Biochemist: The target is a cyanovirin-N domain-containing protein from Erythrobacteraceae, with this sequence: MLFLSVLLAAPLANQAVDSQRYSGDCIYPPELAKRAPETLLLTCQRAEITATSIAFGLAGWDVETRFHGRFDGNRLDLDSVTLTNGRTVAVRGLCQVSYANSRVSTIACTAVSDAEGSLAVNFVRLG

The binder is a nanobody, which starts as: EVQLVESGGGLVQAGGSLRLSCVASGIDDFYVYNAWYRQPPGNERDWVATIIIDELFYADSVKGRFTVSRDNAKNTLYLQMNSLEPEDTATYYCWDFFSQIWGQGTLVTVSS

Predicted complex (target, then binder):
Amino acid sequence: MLFLSVLLAAPLANQAVDSQRYSGDCIYPPELAKRAPETLLLTCQRAEITATSIAFGLAGWDVETRFHGRFDGNRLDLDSVTLTNGRTVAVRGLCQVSYANSRVSTIACTAVSDAEGSLAVNFVRLG
Amino acid sequence: EVQLVESGGGLVQAGGSLRLSCVASGIDDFYVYNAWYRQPPGNERDWVATIIIDELFYADSVKGRFTVSRDNAKNTLYLQMNSLEPEDTATYYCWDFFSQIWGQGTLVTVSS
């Protein structure tokens, strides 16, 4: 019987590989998408988890938004976000990695910055 | 069990006040990104107010009359509603972004 502590940690520190990439969609209820003008809701089709970051991109991964911080279990406590234009801004917030059947199921992030307003992501894994 | 439960709704005359509560259970990061929405009878669910970390946002129709607040020790989100108008009549719903969960709603009826 294989006992993996997948439920306790999202970072790839328990693996030989620095990162793991997932396919899915960034999904929001219509009410939120229509009525959140002060919060940027990311569009995405890919997500990546590293030891110190979570990133989101489109299918081609031509550009990305990367949330940087420190993991505490399944929670990434955020310090900064690197935006699609390459600029990094300091933020407060967190990402939460959720698991179903010991597999990553969703990744949600919320970040606020004095300069850039608020960002939110709700990534739902497909397949 | 992950759950949001709204309370505090009722019948109130125009100009009156109500305070709604939303108690969360089984939600670890309830204090991060939460919102109030409302659904007037026969209409779509409309956004009312949002609290993200320490930032507050309000729909234009409720600015100056409604205040959202949070008590993290009690896992409770509040909506203080003052100067109520008949068009505020709706079922009010609590929302948590990280769990993607809605509460069951609490009805507010404002009579003229």

How does it sit on the target?

Structural biologist: Every structure and binding outcome here is computed rather than measured. Numbering runs sequentially along each chain, without an antibody scheme.

The binder's loops cover the target's strands. In CDR3, F97 lies against target Y28, L32 and A120 through N122, and F98 against L94, Q96 and A108 through T110. In CDR1, Y33 meets target T110 and A120, and D29 pairs with target R75. CDR2 gathers around target V112, with binder D54 forming a salt bridge to R92. The framework reaches target E31, K34 and R35.

Biochemist: What does E to R at position 55, in CDR2, do?

Structural biologist: It is predicted to improve binding greatly. Both side chains rest on target V112, but glutamate puts a negative charge near target D114. Arginine removes that likely repulsion and hydrogen bonds to the backbone of target S113 and E116. The binder's framework also gains contacts with target K34, which may contribute. This variant becomes the reference, the design on which further substitutions are made and judged.

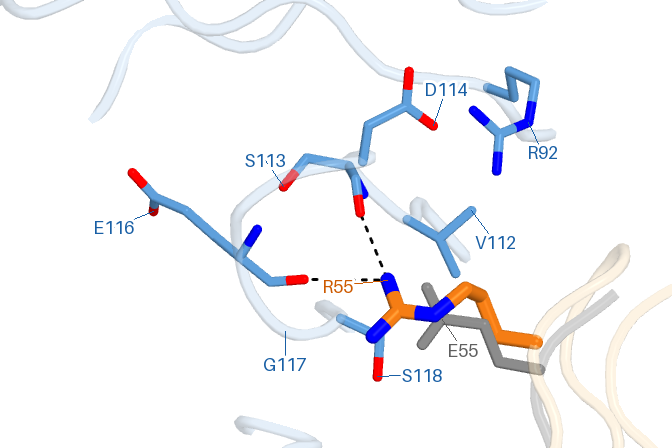
E to R at position 55, with the old side chain gray, the new one orange and target residues, including V112, S113 and D114, blue. The close-ups each come from a single predicted structure, whose polar contacts are dashed; the text goes by what most predictions agree on, which may be fewer bonds.

Biochemist: And F to Y at position 57, in the same loop?

Structural biologist: That is predicted to improve binding, so tyrosine joins the reference. The ring stays on target A36 and trades E38 for P37, while binder W47, T50 and W95 gain contacts with target P37, A36 and P29, respectively. The fit may be closer, though these contacts show no direct role for the added hydroxyl.

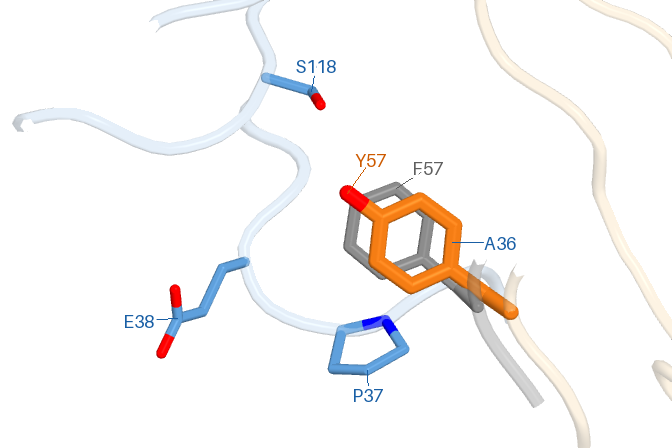
F to Y at position 57, beside target A36, P37 and E38.

Biochemist: What about I to V at position 52, F to Y at 97 and F to L at 98?

Structural biologist: Together they are predicted to impair binding severely. In CDR2, valine still reaches target V112. In CDR3, tyrosine gains a hydrogen bond to the target's V121 backbone but loses Y28 and N122, and leucine only grazes the patch that phenylalanine covers. Lost aromatic packing is a plausible cause, although no substitution is isolated. The reference stands.

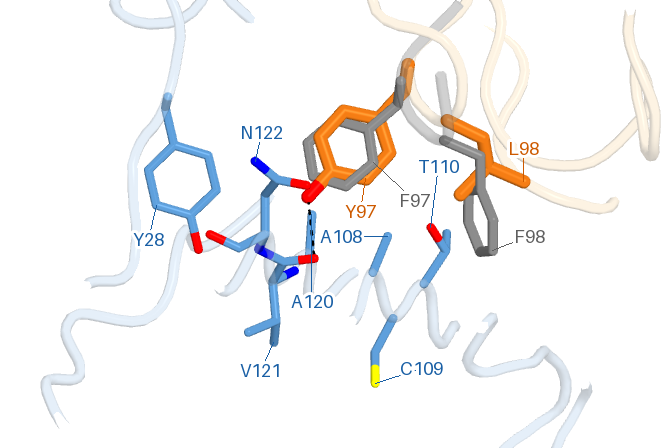
F to Y at position 97 and F to L at 98, with target Y28, T110 and V121.

Biochemist: How about Y to Q at position 33, R to N at 55 and Q to W at 100?

Structural biologist: This variant, which alters all three loops, is predicted to impair binding greatly. Glutamine hydrogen bonds to target T110 but leaves A120. Asparagine hydrogen bonds to target R92 and D114, replacing arginine's bond to the S113 backbone and the salt bridge it makes with D114 in this reference. Tryptophan spreads onto target I27, Y28 and P29, while binder F97 loses Y28. The new contacts apparently cannot make up for the old.

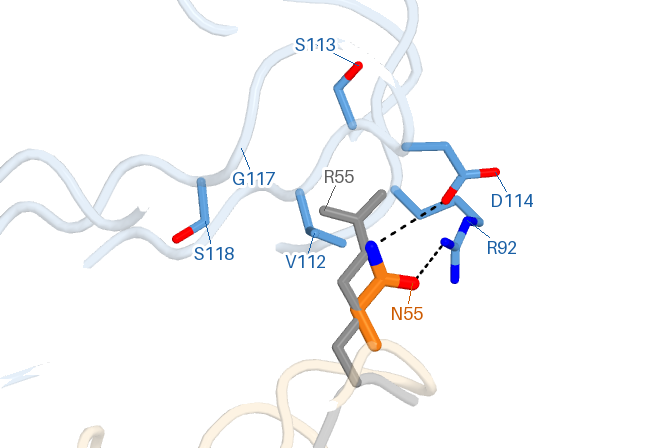
R to N at position 55, near target R92, S113 and D114.

Biochemist: What happens with Y to L at position 57?

Structural biologist: Leucine is predicted to impair binding, so tyrosine stays. It touches target A36 and E38 in place of A36 and P37. Elsewhere, binder T50 loses target A36 and binder R55 loses its salt bridge. A smaller, wholly nonpolar side chain may seat CDR2 less well against this target loop.

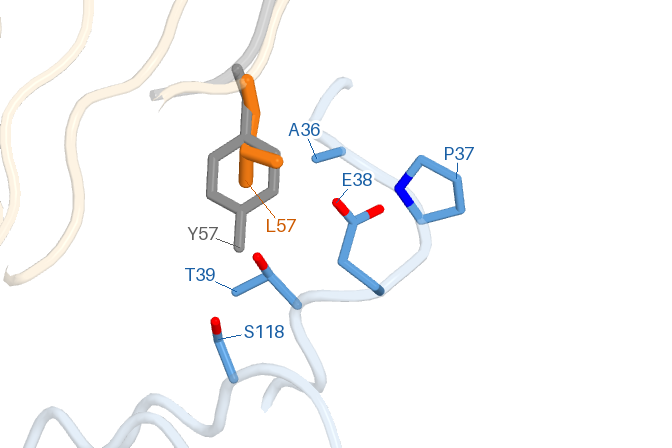
Y to L at position 57, with target A36, P37 and E38.

Biochemist: And D to S at position 28, Y to H at 33 and F to P at 97?

Structural biologist: The combination is predicted to impair binding sharply. In the reference, binder D28 in CDR1 only brushes target R75, whereas binder Y33 and F97 both lie against target A120. The variant cannot be placed reliably on the target, so its contacts are unknown. Proline removes a broad ring and constrains the CDR3 backbone, but its effect cannot be separated from the others.

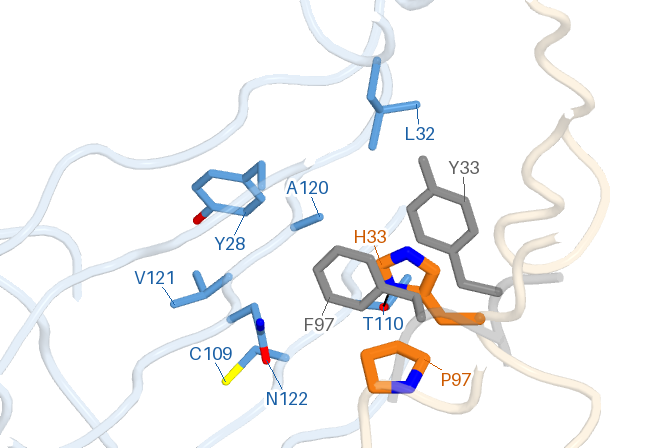
F to P at position 97 and Y to H at 33, with target Y28, T110 and A120.

Biochemist: What does D to N at position 54 do?

Structural biologist: It is predicted to impair binding. This CDR2 aspartate forms a salt bridge with target R92, while asparagine, similar in size but neutral, makes only glancing contact with R92 and V112. That suggests the charge matters, and aspartate is kept.

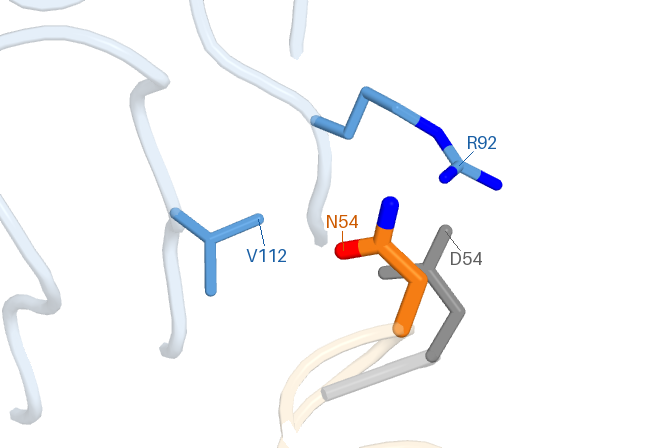
D to N at position 54, beside target R92 and V112.

Biochemist: What about D to N at position 29, V to G at 32 and L to I at 56?

Structural biologist: These are predicted to improve binding, and all three enter the reference. In CDR1, asparagine gives up the salt bridge to target R75, stays against L94 and hydrogen bonds to Q96. Glycine replaces valine's packing against target T110 with a backbone hydrogen bond, perhaps because the loop can approach more closely without a side chain. Position 56, in CDR2, has no consistent target contact either way. The credit belongs to the set.

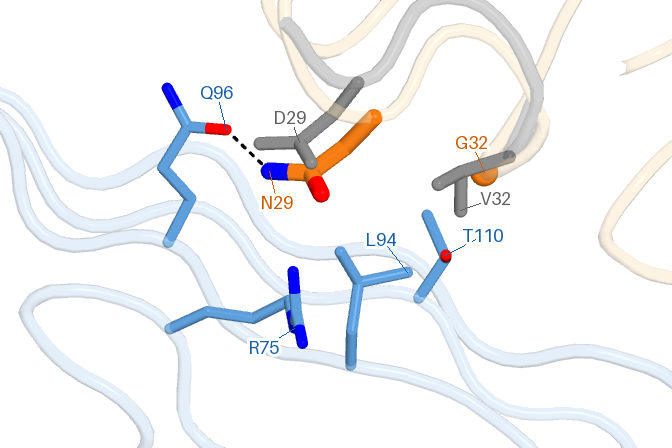
D to N at position 29 and V to G at 32, with target R75, L94, Q96 and T110.

Biochemist: How do N to D at position 29, G to F at 32 and R to E at 55 fare?

Structural biologist: Against the new reference, they are predicted to impair binding. Aspartate regains target R75 but leaves L94 and Q96. Phenylalanine leans on target L94, and the backbone bond to T110 disappears. Glutamate pairs with target R92, yet loses the S113 bond and again sits near D114. Added salt bridges evidently need not make a better interface.

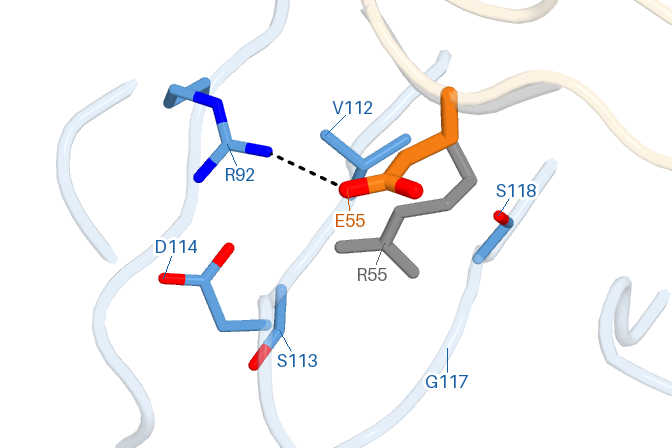
R to E at position 55, near target R92, V112 and D114.

Biochemist: And N to D at position 29 and G to F at 32, with Y to R at 57?

Structural biologist: This too is predicted to impair binding. CDR1 makes the same exchanges. Arginine keeps target A36 and forms a salt bridge with E38, but lacks the hydrogen bond to target S118 that tyrosine makes in the current reference. The shared CDR1 pair may be a liability in both variants, though neither tests it alone.

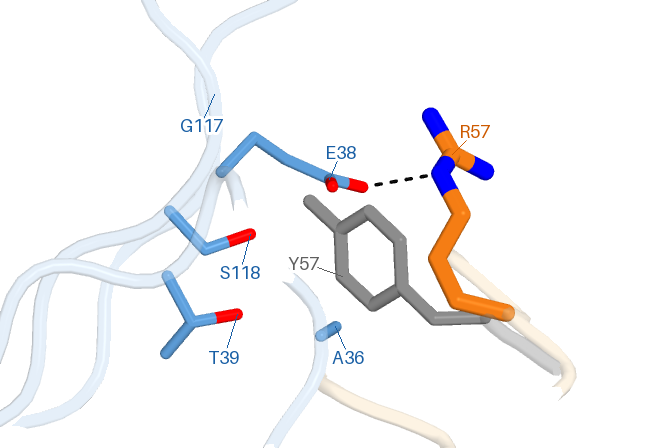
Y to R at position 57, with target A36, E38 and S118.

Biochemist: What comes of G to F at position 32, Y to F at 33 and I to N at 52?

Structural biologist: They are predicted to impair binding heavily. Binder F32 meets target R75 and L94 instead of bonding to T110. Without its hydroxyl, the ring at 33 keeps target T110 but loses T39 and A120. Asparagine hydrogen bonds to target T110, giving up isoleucine's contacts with T39 and V112. Thinner packing across these strands may explain the combined result.

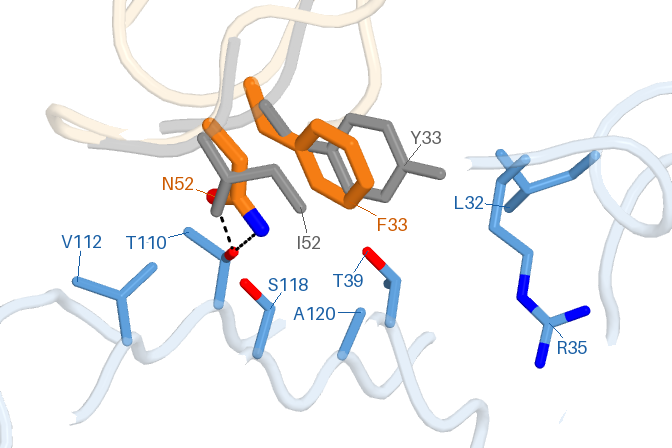
Y to F at position 33 and I to N at 52, with target T39, T110, V112 and A120.

Biochemist: What about R to Y at position 55?

Structural biologist: Predicted binding is essentially unchanged, and the reference keeps arginine. Tyrosine retains target V112, lies along S113, and hydrogen bonds to the side chain and backbone of D114 instead of the S113 backbone. It also avoids placing a positive charge near target R92. Since a neutral residue does as well, arginine's advantage over glutamate probably reflects removing the acid and bonding to this loop more than being positive.

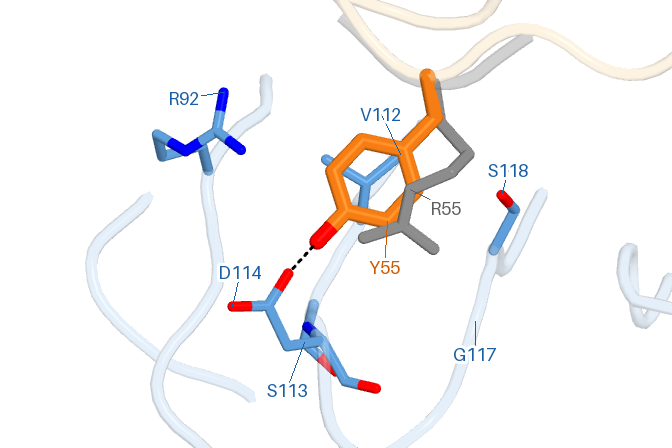
R to Y at position 55, beside target V112, S113 and D114.

Biochemist: And Y to Q at position 33, D to N at 54 and R to M at 55?

Structural biologist: That set is predicted to impair binding greatly. Glutamine only skims the surface that tyrosine covers, asparagine loses the salt bridge to target R92, and methionine keeps target V112 without bonding to S113. Binder G32 and Y57 lose their hydrogen bonds as well. The substitution at 54 is unfavorable alone in an earlier reference, so it probably accounts for part of the loss.

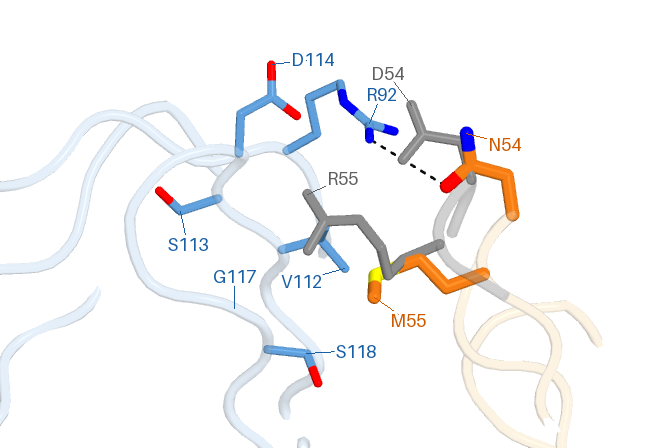
R to M at position 55 and D to N at 54, with target R92, V112 and S113.

Biochemist: What does F to P at position 98, in CDR3, do?

Structural biologist: Proline is predicted to impair binding. Phenylalanine spans target L94, Q96, A108, C109 and T110, whereas proline scarcely reaches A108. Binder G32 and F97 also lose their contacts with target T110. This stretch of sheet seems to need a broad side chain, although proline's backbone restriction could matter too.

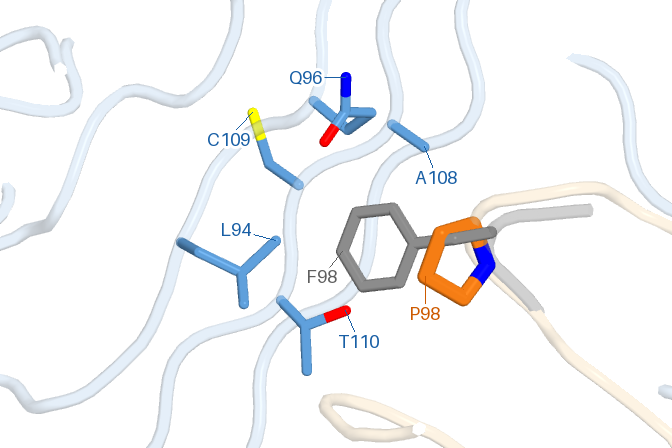
F to P at position 98, with target L94, Q96, A108, C109 and T110.

Biochemist: How about D to N at position 28, in CDR1?

Structural biologist: Binding is predicted to stay about the same, so the reference is retained. Aspartate only brushes target Q96, and asparagine has no lasting contact. Charge appears to matter little at this edge of the interface.

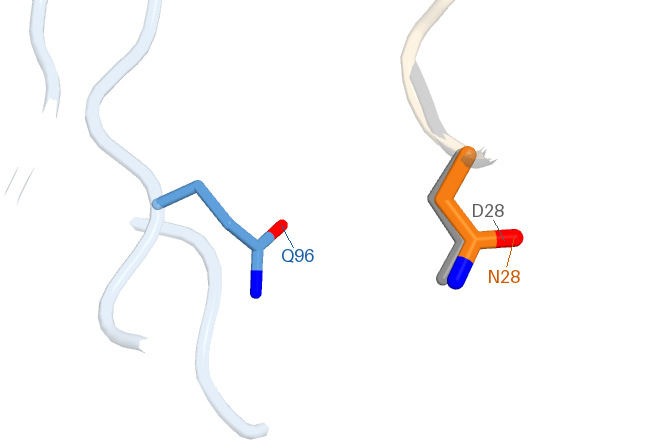
D to N at position 28, near target Q96.

Biochemist: And D to L at position 54?

Structural biologist: It is predicted to impair binding. Leucine hardly engages target R92 and cannot form the salt bridge. Binder R55 is no longer close to that positive charge, but any relief seems insufficient. With both polar and nonpolar neutral replacements falling short, the negative charge looks like the useful feature.

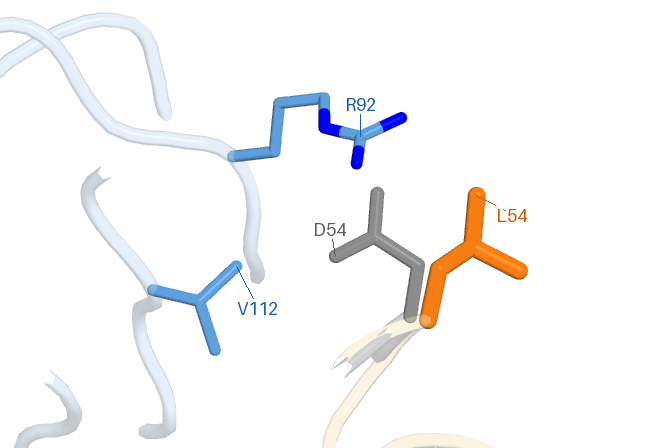
D to L at position 54, beside target R92 and V112.

Biochemist: Which design comes out best overall?

Structural biologist: The current reference, which carries D to N at position 29, V to G at 32, E to R at 55, L to I at 56 and F to Y at 57. Together these are predicted to improve binding greatly over the start, and the interface is modelled with confidence. Its sequence is: EVQLVESGGGLVQAGGSLRLSCVASGIDNFYGYNAWYRQPPGNERDWVATIIIDRIYYADSVKGRFTVSRDNAKNTLYLQMNSLEPEDTATYYCWDFFSQIWGQGTLVTVSS

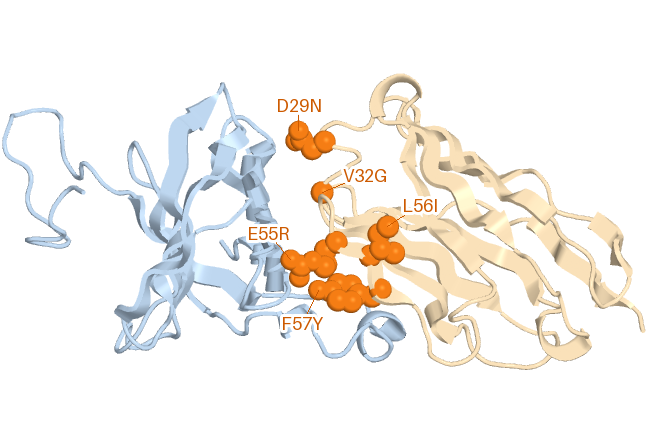
The whole final complex, with the target pale blue, the binder pale orange and side chains that differ from the start as orange spheres.

Biochemist: So what does this target want from a binder?

Structural biologist: The predictions favor aromatic cover over its strands, from binder Y33, F97 and F98, though only F98 is tested alone. In CDR2 they favor an acid at 54 for target R92, arginine or tyrosine at 55 to bond with the loop around target S113 and D114, and tyrosine at 57 beside target A36. Binder N29 and G32, bonding to target Q96 and T110, are supported only in combination, as is I52 against target V112. The framework contacts around target E31 and K34 remain untested by substitution.

The predictions argue against an acid at binder position 55, a neutral residue at 54, leucine at 57, proline at 98, and combinations that strip packing from the central aromatic rings, even when they add hydrogen bonds.